Nanobody mutants against a bacterial acetyl/propionyl-CoA carboxylase

The target is the alpha subunit of a bacterial acetyl/propionyl-CoA carboxylase, possibly just one domain of it: MEKEGNKMIGSVLSPMPGIITEIFVQVGDKVNTEDELMILEAMKMENPIVAPVPGTVLEIKVAVQEHVQSDQVLVVIK

The starting nanobody, numbered sequentially along its chain: EVQLVESGGGVVQPGGSLRLSCVASRITVRIAWIAWYRQTPGNQRDWLATIFSTGSTFYADSVKGRFTVSRDNAKNTVYLQMNSLRPEDTALYYCRDNFGLYWGQGTLVTVSS

Computed backbone of the complex, before any changes:
């Protein structure tokens, strides 16, 4: 068994590999469930990454045009 | 706390089929991304497939055409239908959502003759 030690409560993860093409939020923004945070492009399709919980954006760990892997932390909401 | 429970694993022969279930207890699968992974001993978990809140589905090349992910909002469940199974599909299978702090126990799939 292996502990998932580098993730924290409120982490929003990438559900698959892709490229971040837009980021709609900044640190300090208040968000509600289903608010769009960013766009993940995968296989030429744009997919919104939405907030899974309400909260305040604490950290944005990615940049526009960054290639991301599955399970990579994108943003932290607290 | 979000909990996802994997089930439906078992022993099948090559060419067989299984349907795995991922049941959510604290979130609505309608609004969560759900992704499937698998892991063999000594290796990292491999991404297999994702269903987005929009209903869009995506697959890794290794399973494309053989595996299908679907969602049943009334049962708050996501399924992985696995067809044309091969010995290399033998692994512990996990589902994961966008709150992903911990991995569950997984469900074991064994494909052998």

All structures and outcomes described here come from model predictions, not from experiments.

The first mutant changes the nanobody's Val29 to Ser in CDR1 and Ser56 to Asn in CDR2, and is predicted to boost binding. Position 29 has no steady contact with either side chain. Ser56 only grazes target Met45, whereas the longer Asn lies against it and hydrogen bonds to target Asn47. Binder Leu101 also picks up target Ile9. The amide offers a tempting explanation, but with both edits made together, neither can take the credit. This becomes the parent sequence.

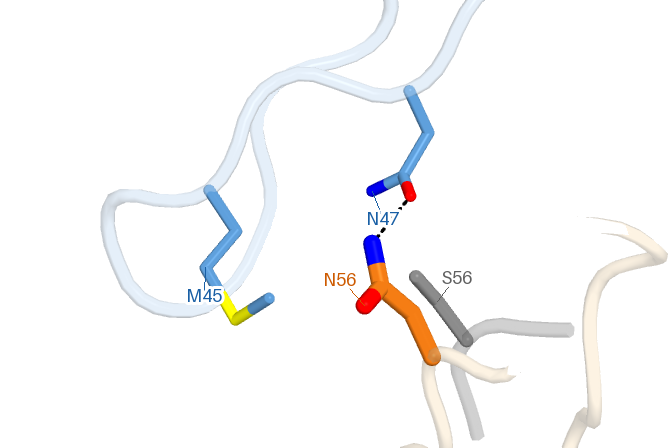
Ser56 to Asn beside target Met45 and Asn47, with the old side chain in gray, the new one in orange and target residues in blue. Here and below, any dashes link polar atoms that lie close in one sampled model; a bond that most other predictions lack is treated as absent in the text.

Next is Phe52 to Tyr in CDR2, and computed binding goes down sharply. The Phe ring sits against target Pro15, Met16 and Asn47, while the Tyr mutant cannot be placed on the target with any confidence. The only difference is a hydroxyl, so the likely reading is that this site lacks room or a partner for a polar group at the ring's tip. Phe52 stays.

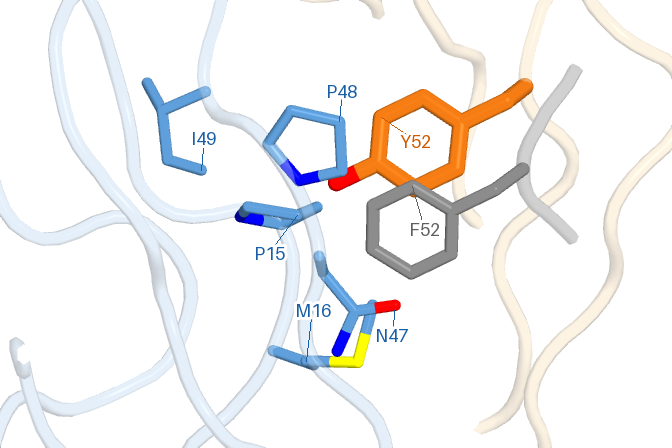
Phe52 to Tyr, with target Pro15, Met16, Asn47, Pro48 and Ile49.

Tyr59 to Trp, also in CDR2, leaves computed binding about where it was. Both rings merely brush target Met43, so the larger one finds little extra surface to cover. Binder Tyr37 stops packing against target Asp71, at no apparent cost. The parent sequence keeps Tyr59.

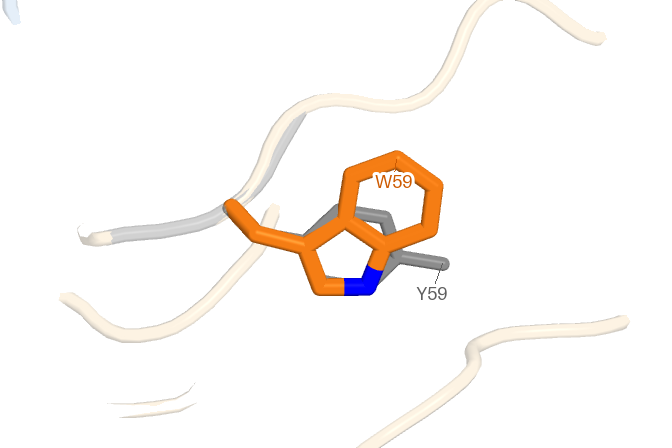
Tyr59 to Trp, with no target residue near enough to be drawn.

Pairing Phe52 to Tyr with Tyr102 to Arg in CDR3 is predicted to diminish binding greatly. In the parent sequence, Phe52 covers the target's Pro15 patch and Tyr102 rests on target Glu2 and Lys3. The mutant again has no reliable pose. Tyr52 did this much on its own, so we learn little about Arg102, except that it offers no rescue. Neither edit is kept.

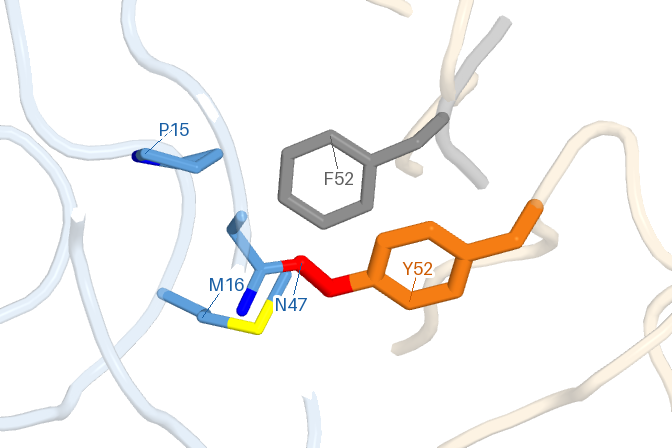
Phe52 to Tyr, with target Pro15, Met16 and Asn47.

With Leu101 to Ile in CDR3, predicted binding is essentially unchanged. Leu lies along target Met8 and Ile9, and Ile covers the same residues along with Lys7. The two are equally sized and nonpolar, and this stretch near the target's N-terminus seems indifferent to where the side chain branches. Leu101 remains.

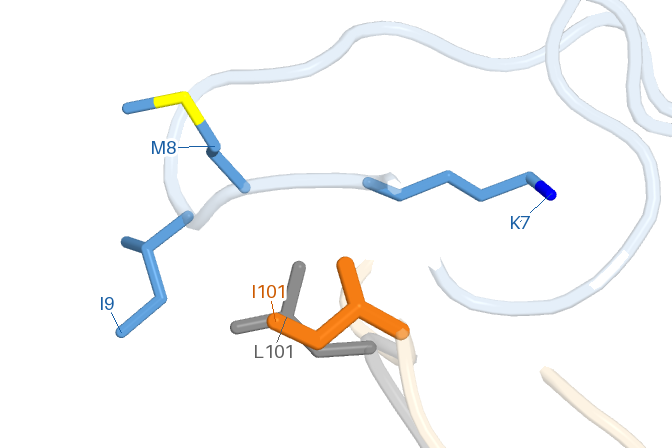
Leu101 to Ile, with target Lys7, Met8 and Ile9.

Computed binding goes down a long way for the mutant combining Phe58 to Tyr in CDR2 with Asn98 to Trp in CDR3. Phe58 sits among target Met16, Ala42, Met43, Met45 and Asn47, a methionine-rich surface well suited to a nonpolar ring. Tyr gains a hydrogen bond to Asn47 but loses Met45. Trp98 spreads over target Thr33, Glu34, Val50 and Pro52, where Asn only skimmed Pro52. Meanwhile, binder Tyr37 loses its hydrogen bond to target Ser70, and binder Leu101 and Tyr102 let go of target Ile9 and Lys3, respectively. The added bulk may be unseating the rest of the interface, but I cannot say which edit is responsible. Both are dropped.

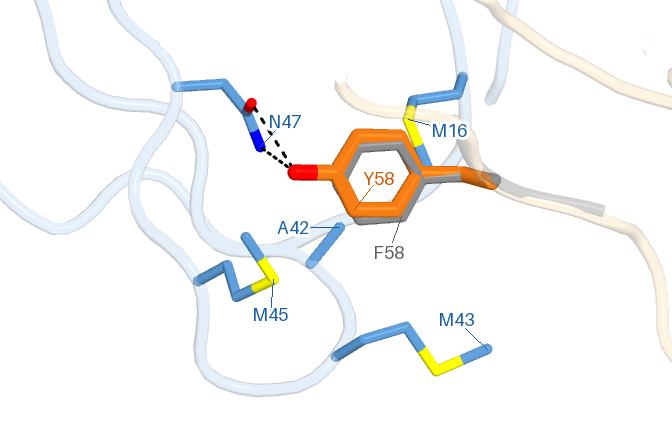
Phe58 to Tyr, with target Met16, Ala42, Met43, Met45 and Asn47.

Ala32 to Phe in CDR1 is predicted to boost binding. The Ala methyl hardly reaches target Val50, while the ring lies across Thr33, Glu34 and Val50, presumably burying the valine and the carbon-rich parts of its polar neighbors. The rest of the interface adjusts: binder Tyr37 gives up target Asp71 and settles against Ser70, binder Trp47 and Thr50 gain packing on target Met43 and Pro15, respectively, and binder Phe58 leaves target Ala42. As a single edit, this gain belongs to Phe32, which joins the parent sequence.

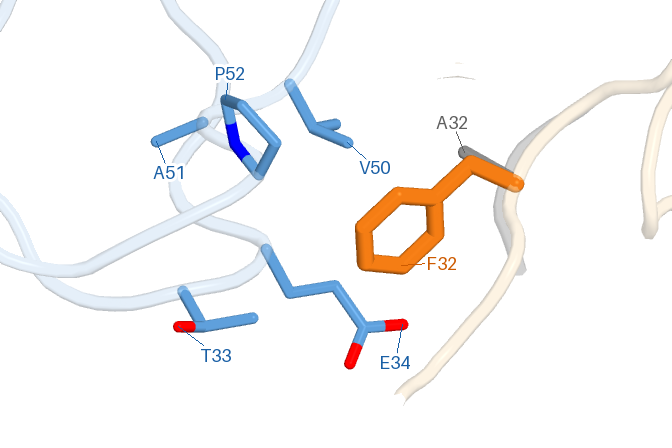
Ala32 to Phe, with target Thr33, Glu34, Val50, Ala51 and Pro52.

The next mutant returns Asn56 to Ser and changes Tyr102 to Glu, and computed binding goes up. Asn56 is by now only lightly touching target Met45 and Asn47, and Ser makes no steady contact, so little is surrendered there. Tyr102 lies on target Met1, Glu2 and Lys3, whereas Glu sits against Asn6. Binder Arg45 loses a salt bridge to target Glu2, and binder Trp103 a hydrogen bond to target Glu4. The target's N-terminal segment may be adopting a more comfortable arrangement, though these contacts do not explain the gain, and the edits are not separated. Both enter the parent sequence, so Asn56 is evidently dispensable.

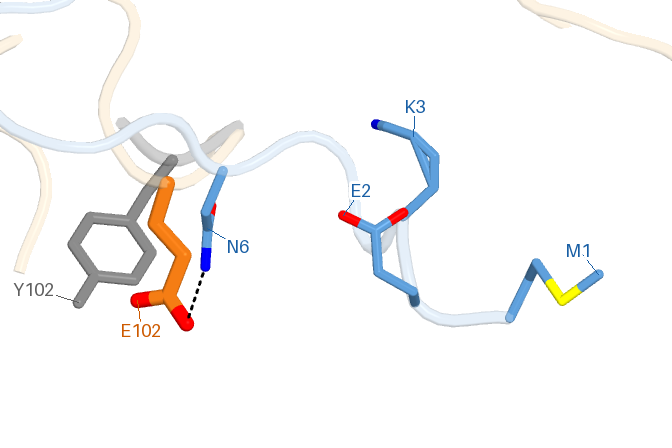
Tyr102 to Glu, with target Met1, Glu2, Lys3 and Asn6.

For Ile31 to Gly in CDR1, computed binding goes down steeply. Ile31 has no steady contact with the target, and Gly only just reaches target Val50. The telling change is next door, where binder Phe32 comes off target Thr33, Glu34 and Val50. Binder Arg30 gains a hydrogen bond to the backbone of target Glu34 and a salt bridge to Glu36, but these do not compensate. I infer that Ile31 holds the loop in a shape that presents Phe32, and that flexible glycine lets it rearrange. Ile31 is retained.

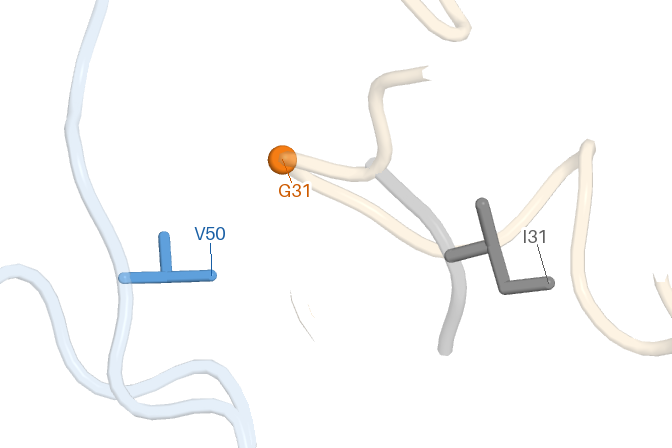
Ile31 to Gly near target Val50, with the old binder superimposed on the new pose.

Arg96 to Tyr in CDR3 is predicted to diminish binding. Arg lies against target Asp71, forms a salt bridge with it and hydrogen bonds to the backbone of target Gly5, although it also sits near the like charge of target Lys7. Tyr preserves only the packing on Asp71, and binder Phe52 loses target Asn47. The polar interactions apparently outweigh any repulsion from the lysine, and the parent sequence keeps Arg96.

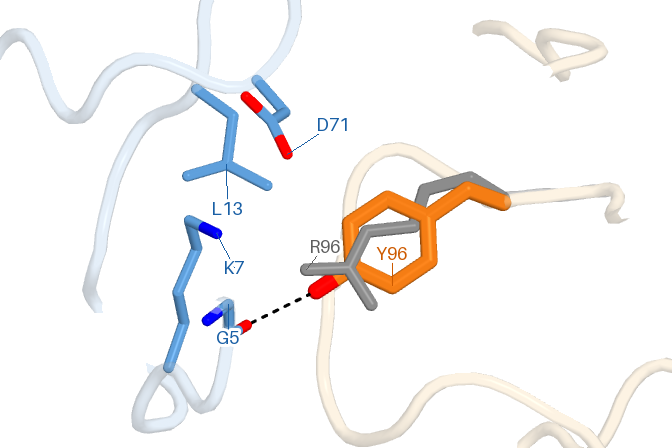
Arg96 to Tyr, with target Gly5, Lys7, Leu13 and Asp71.

Changing Phe32 to Leu sends computed binding far down. Leu rests on target Pro52 and abandons the Thr33, Glu34 and Val50 surface that the ring covers. Being hydrophobic is not sufficient here. Taken with the earlier Ala, this suggests that the site wants the reach and flat face of an aromatic ring. Phe32 stays.

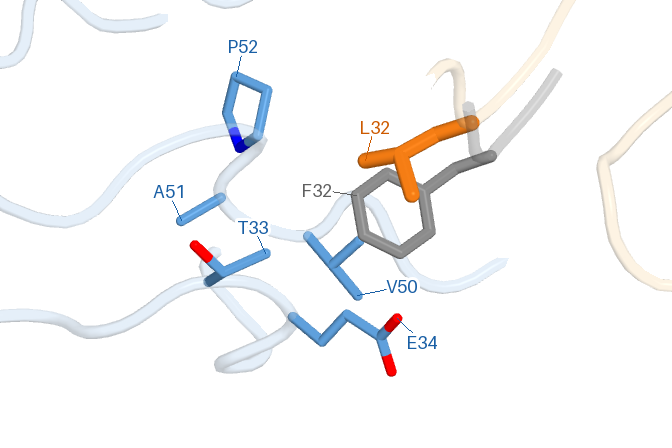
Phe32 to Leu, with target Thr33, Glu34, Val50, Ala51 and Pro52.

Asp97 to Thr in CDR3 is predicted to diminish binding severely. Each side chain makes only glancing contact with target Leu13, so the contacts do not account for the result. Asp may help shape CDR3 from within, but that is conjecture. The edit is discarded.

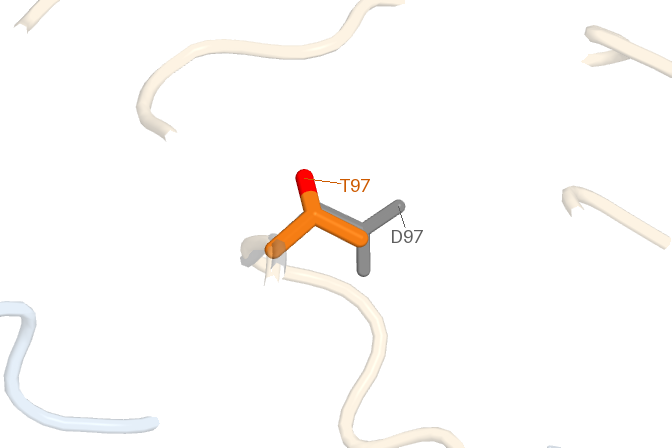
Asp97 to Thr, with no target residue close enough to be drawn.

When Ile31 to Gly is combined with Glu102 to Tyr, computed binding goes down heavily. Tyr102 keeps the contact that Glu makes with target Asn6 and adds Lys3. Gly31 again grazes target Val50, and binder Phe32 again loses Thr33, Glu34 and Val50. Since Gly31 alone produces the same displacement and a large drop, there is no need to blame Tyr102. The parent sequence is unchanged.

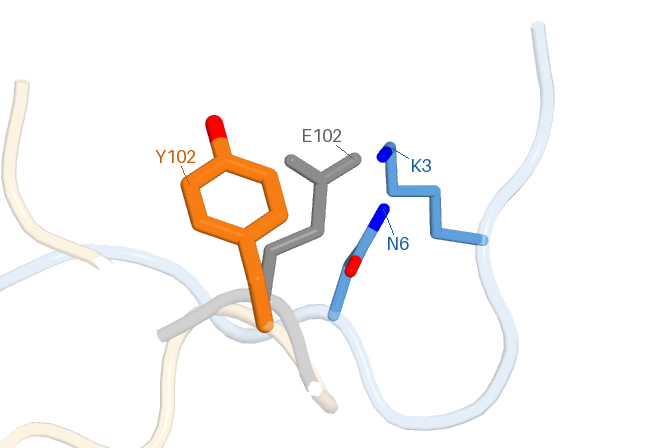
Glu102 to Tyr, with target Lys3 and Asn6.

Arg30 to Pro in CDR1 makes no appreciable difference to predicted binding. Arg30 forms a salt bridge with target Glu34 in the starting design, but has no steady contact in the current parent sequence. Pro touches target Thr33, and binder Arg96 is no longer close to target Lys7. The loop seems to tolerate a rigid residue here without benefiting from it, and Arg30 remains.

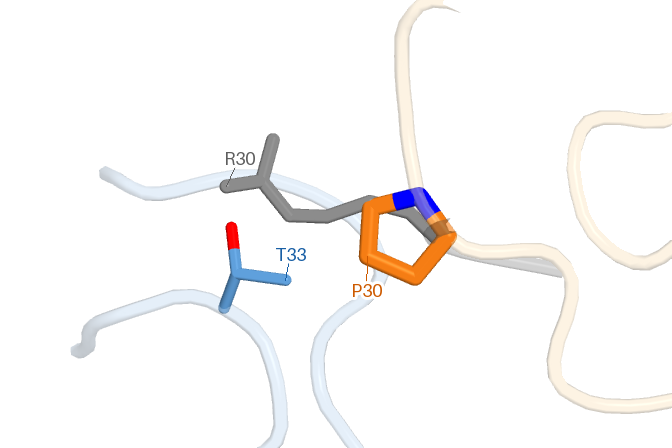
Arg30 to Pro, with target Thr33.

Computed binding also holds level with Phe99 to Met in CDR3. Phe leans on target Pro52, and Met on the adjacent Val53. One sizeable nonpolar side chain seems to serve about as well as the other on this patch. Phe99 is kept.

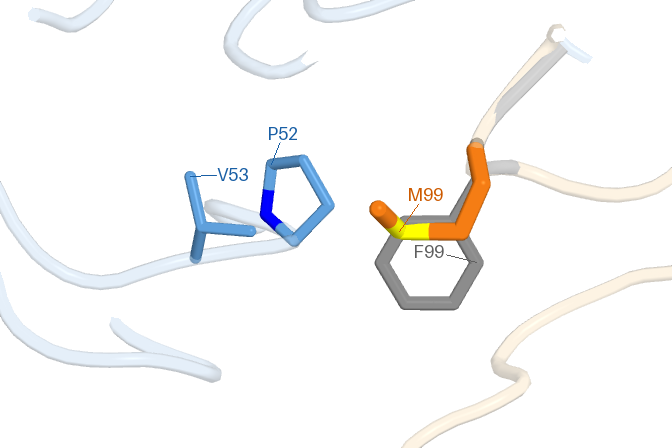
Phe99 to Met, with target Pro52 and Val53.

Together, Asn98 to Thr and Glu102 to Tyr are predicted to diminish binding. Asn98 lightly touches target Ser11, Leu13 and Pro52, and Thr retains only the slight contacts with Leu13 and Pro52. Tyr102 trades target Asn6 for Lys3, while binder Leu101 gains target Met8. The result fits a preference for Glu102, but Thr98 could equally be the cause. Neither is carried forward.

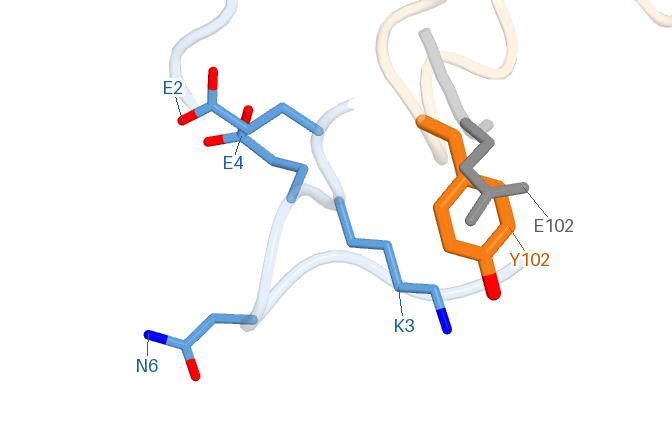
Glu102 to Tyr, with target Glu2, Lys3, Glu4 and Asn6.

With Phe32 to Leu and Phe99 to Val, computed binding goes down by a wide margin. Leu32 reaches target Val50 and Pro52 but misses Thr33 and Glu34. The short Val99 leaves Pro52 and merely skims target Leu13. Leu32 is costly enough by itself that the effect of Val99 remains uncertain, and both edits are set aside.

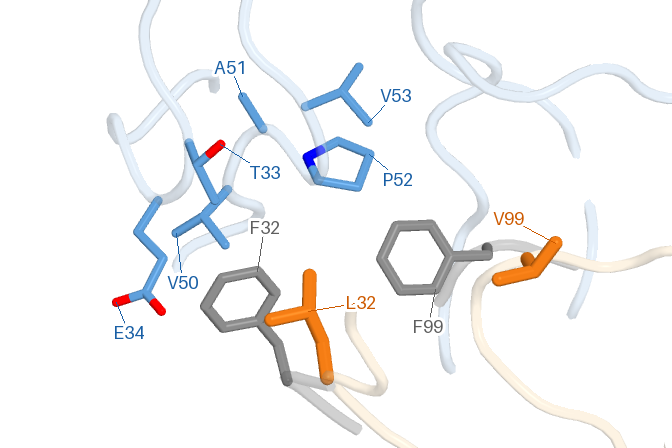
Phe32 to Leu and Phe99 to Val, with target Thr33, Glu34, Val50, Ala51, Pro52 and Val53.

The best design is therefore the parent sequence carrying Val29 to Ser, Ala32 to Phe and Tyr102 to Glu, with position 56 back at its original Ser. Its predicted binding is far better than that of the starting nanobody, although the modelled interface is only moderately confident.

Its sequence is: EVQLVESGGGVVQPGGSLRLSCVASRITSRIFWIAWYRQTPGNQRDWLATIFSTGSTFYADSVKGRFTVSRDNAKNTVYLQMNSLRPEDTALYYCRDNFGLEWGQGTLVTVSS

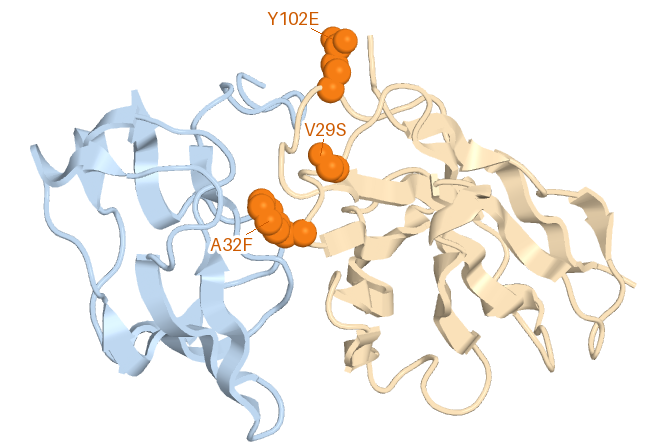
The whole final complex, with the target in pale blue, the binder in pale orange and the side chains that differ from the start as orange spheres.

For this target, the predictions favor an aromatic face over Pro15, Met16 and the nearby Met43 and Met45. The binder supplies it with Trp33, Trp47, Phe52 and Phe58, while its Thr50 hydrogen bonds to the backbone of target Pro15 and its Tyr37 to target Ser70. Of the residues in that group, only Phe52 is tested alone, and it should remain free of a hydroxyl. The predictions also favor a Phe at binder position 32 to cover target Thr33, Glu34 and Val50, with Ile31 apparently supporting it.

In CDR3, the predictions favor Arg96 to pair with target Asp71, and Asp97 for reasons the contacts do not reveal. Binder Gly100, Glu102 and Trp103 engage the target's Gly5 to Lys7 stretch, though Glu102 is supported only by combined edits. There is latitude at binder positions 30 and 59, and between the nonpolar pairs Phe or Met at 99 and Leu or Ile at 101. The binder residues to avoid are Gly31, Leu32, Tyr52, Tyr96, Thr97 and the combination of Tyr58 with Trp98. New contacts do not appear to pay when they come at the expense of the ones already seating the nanobody.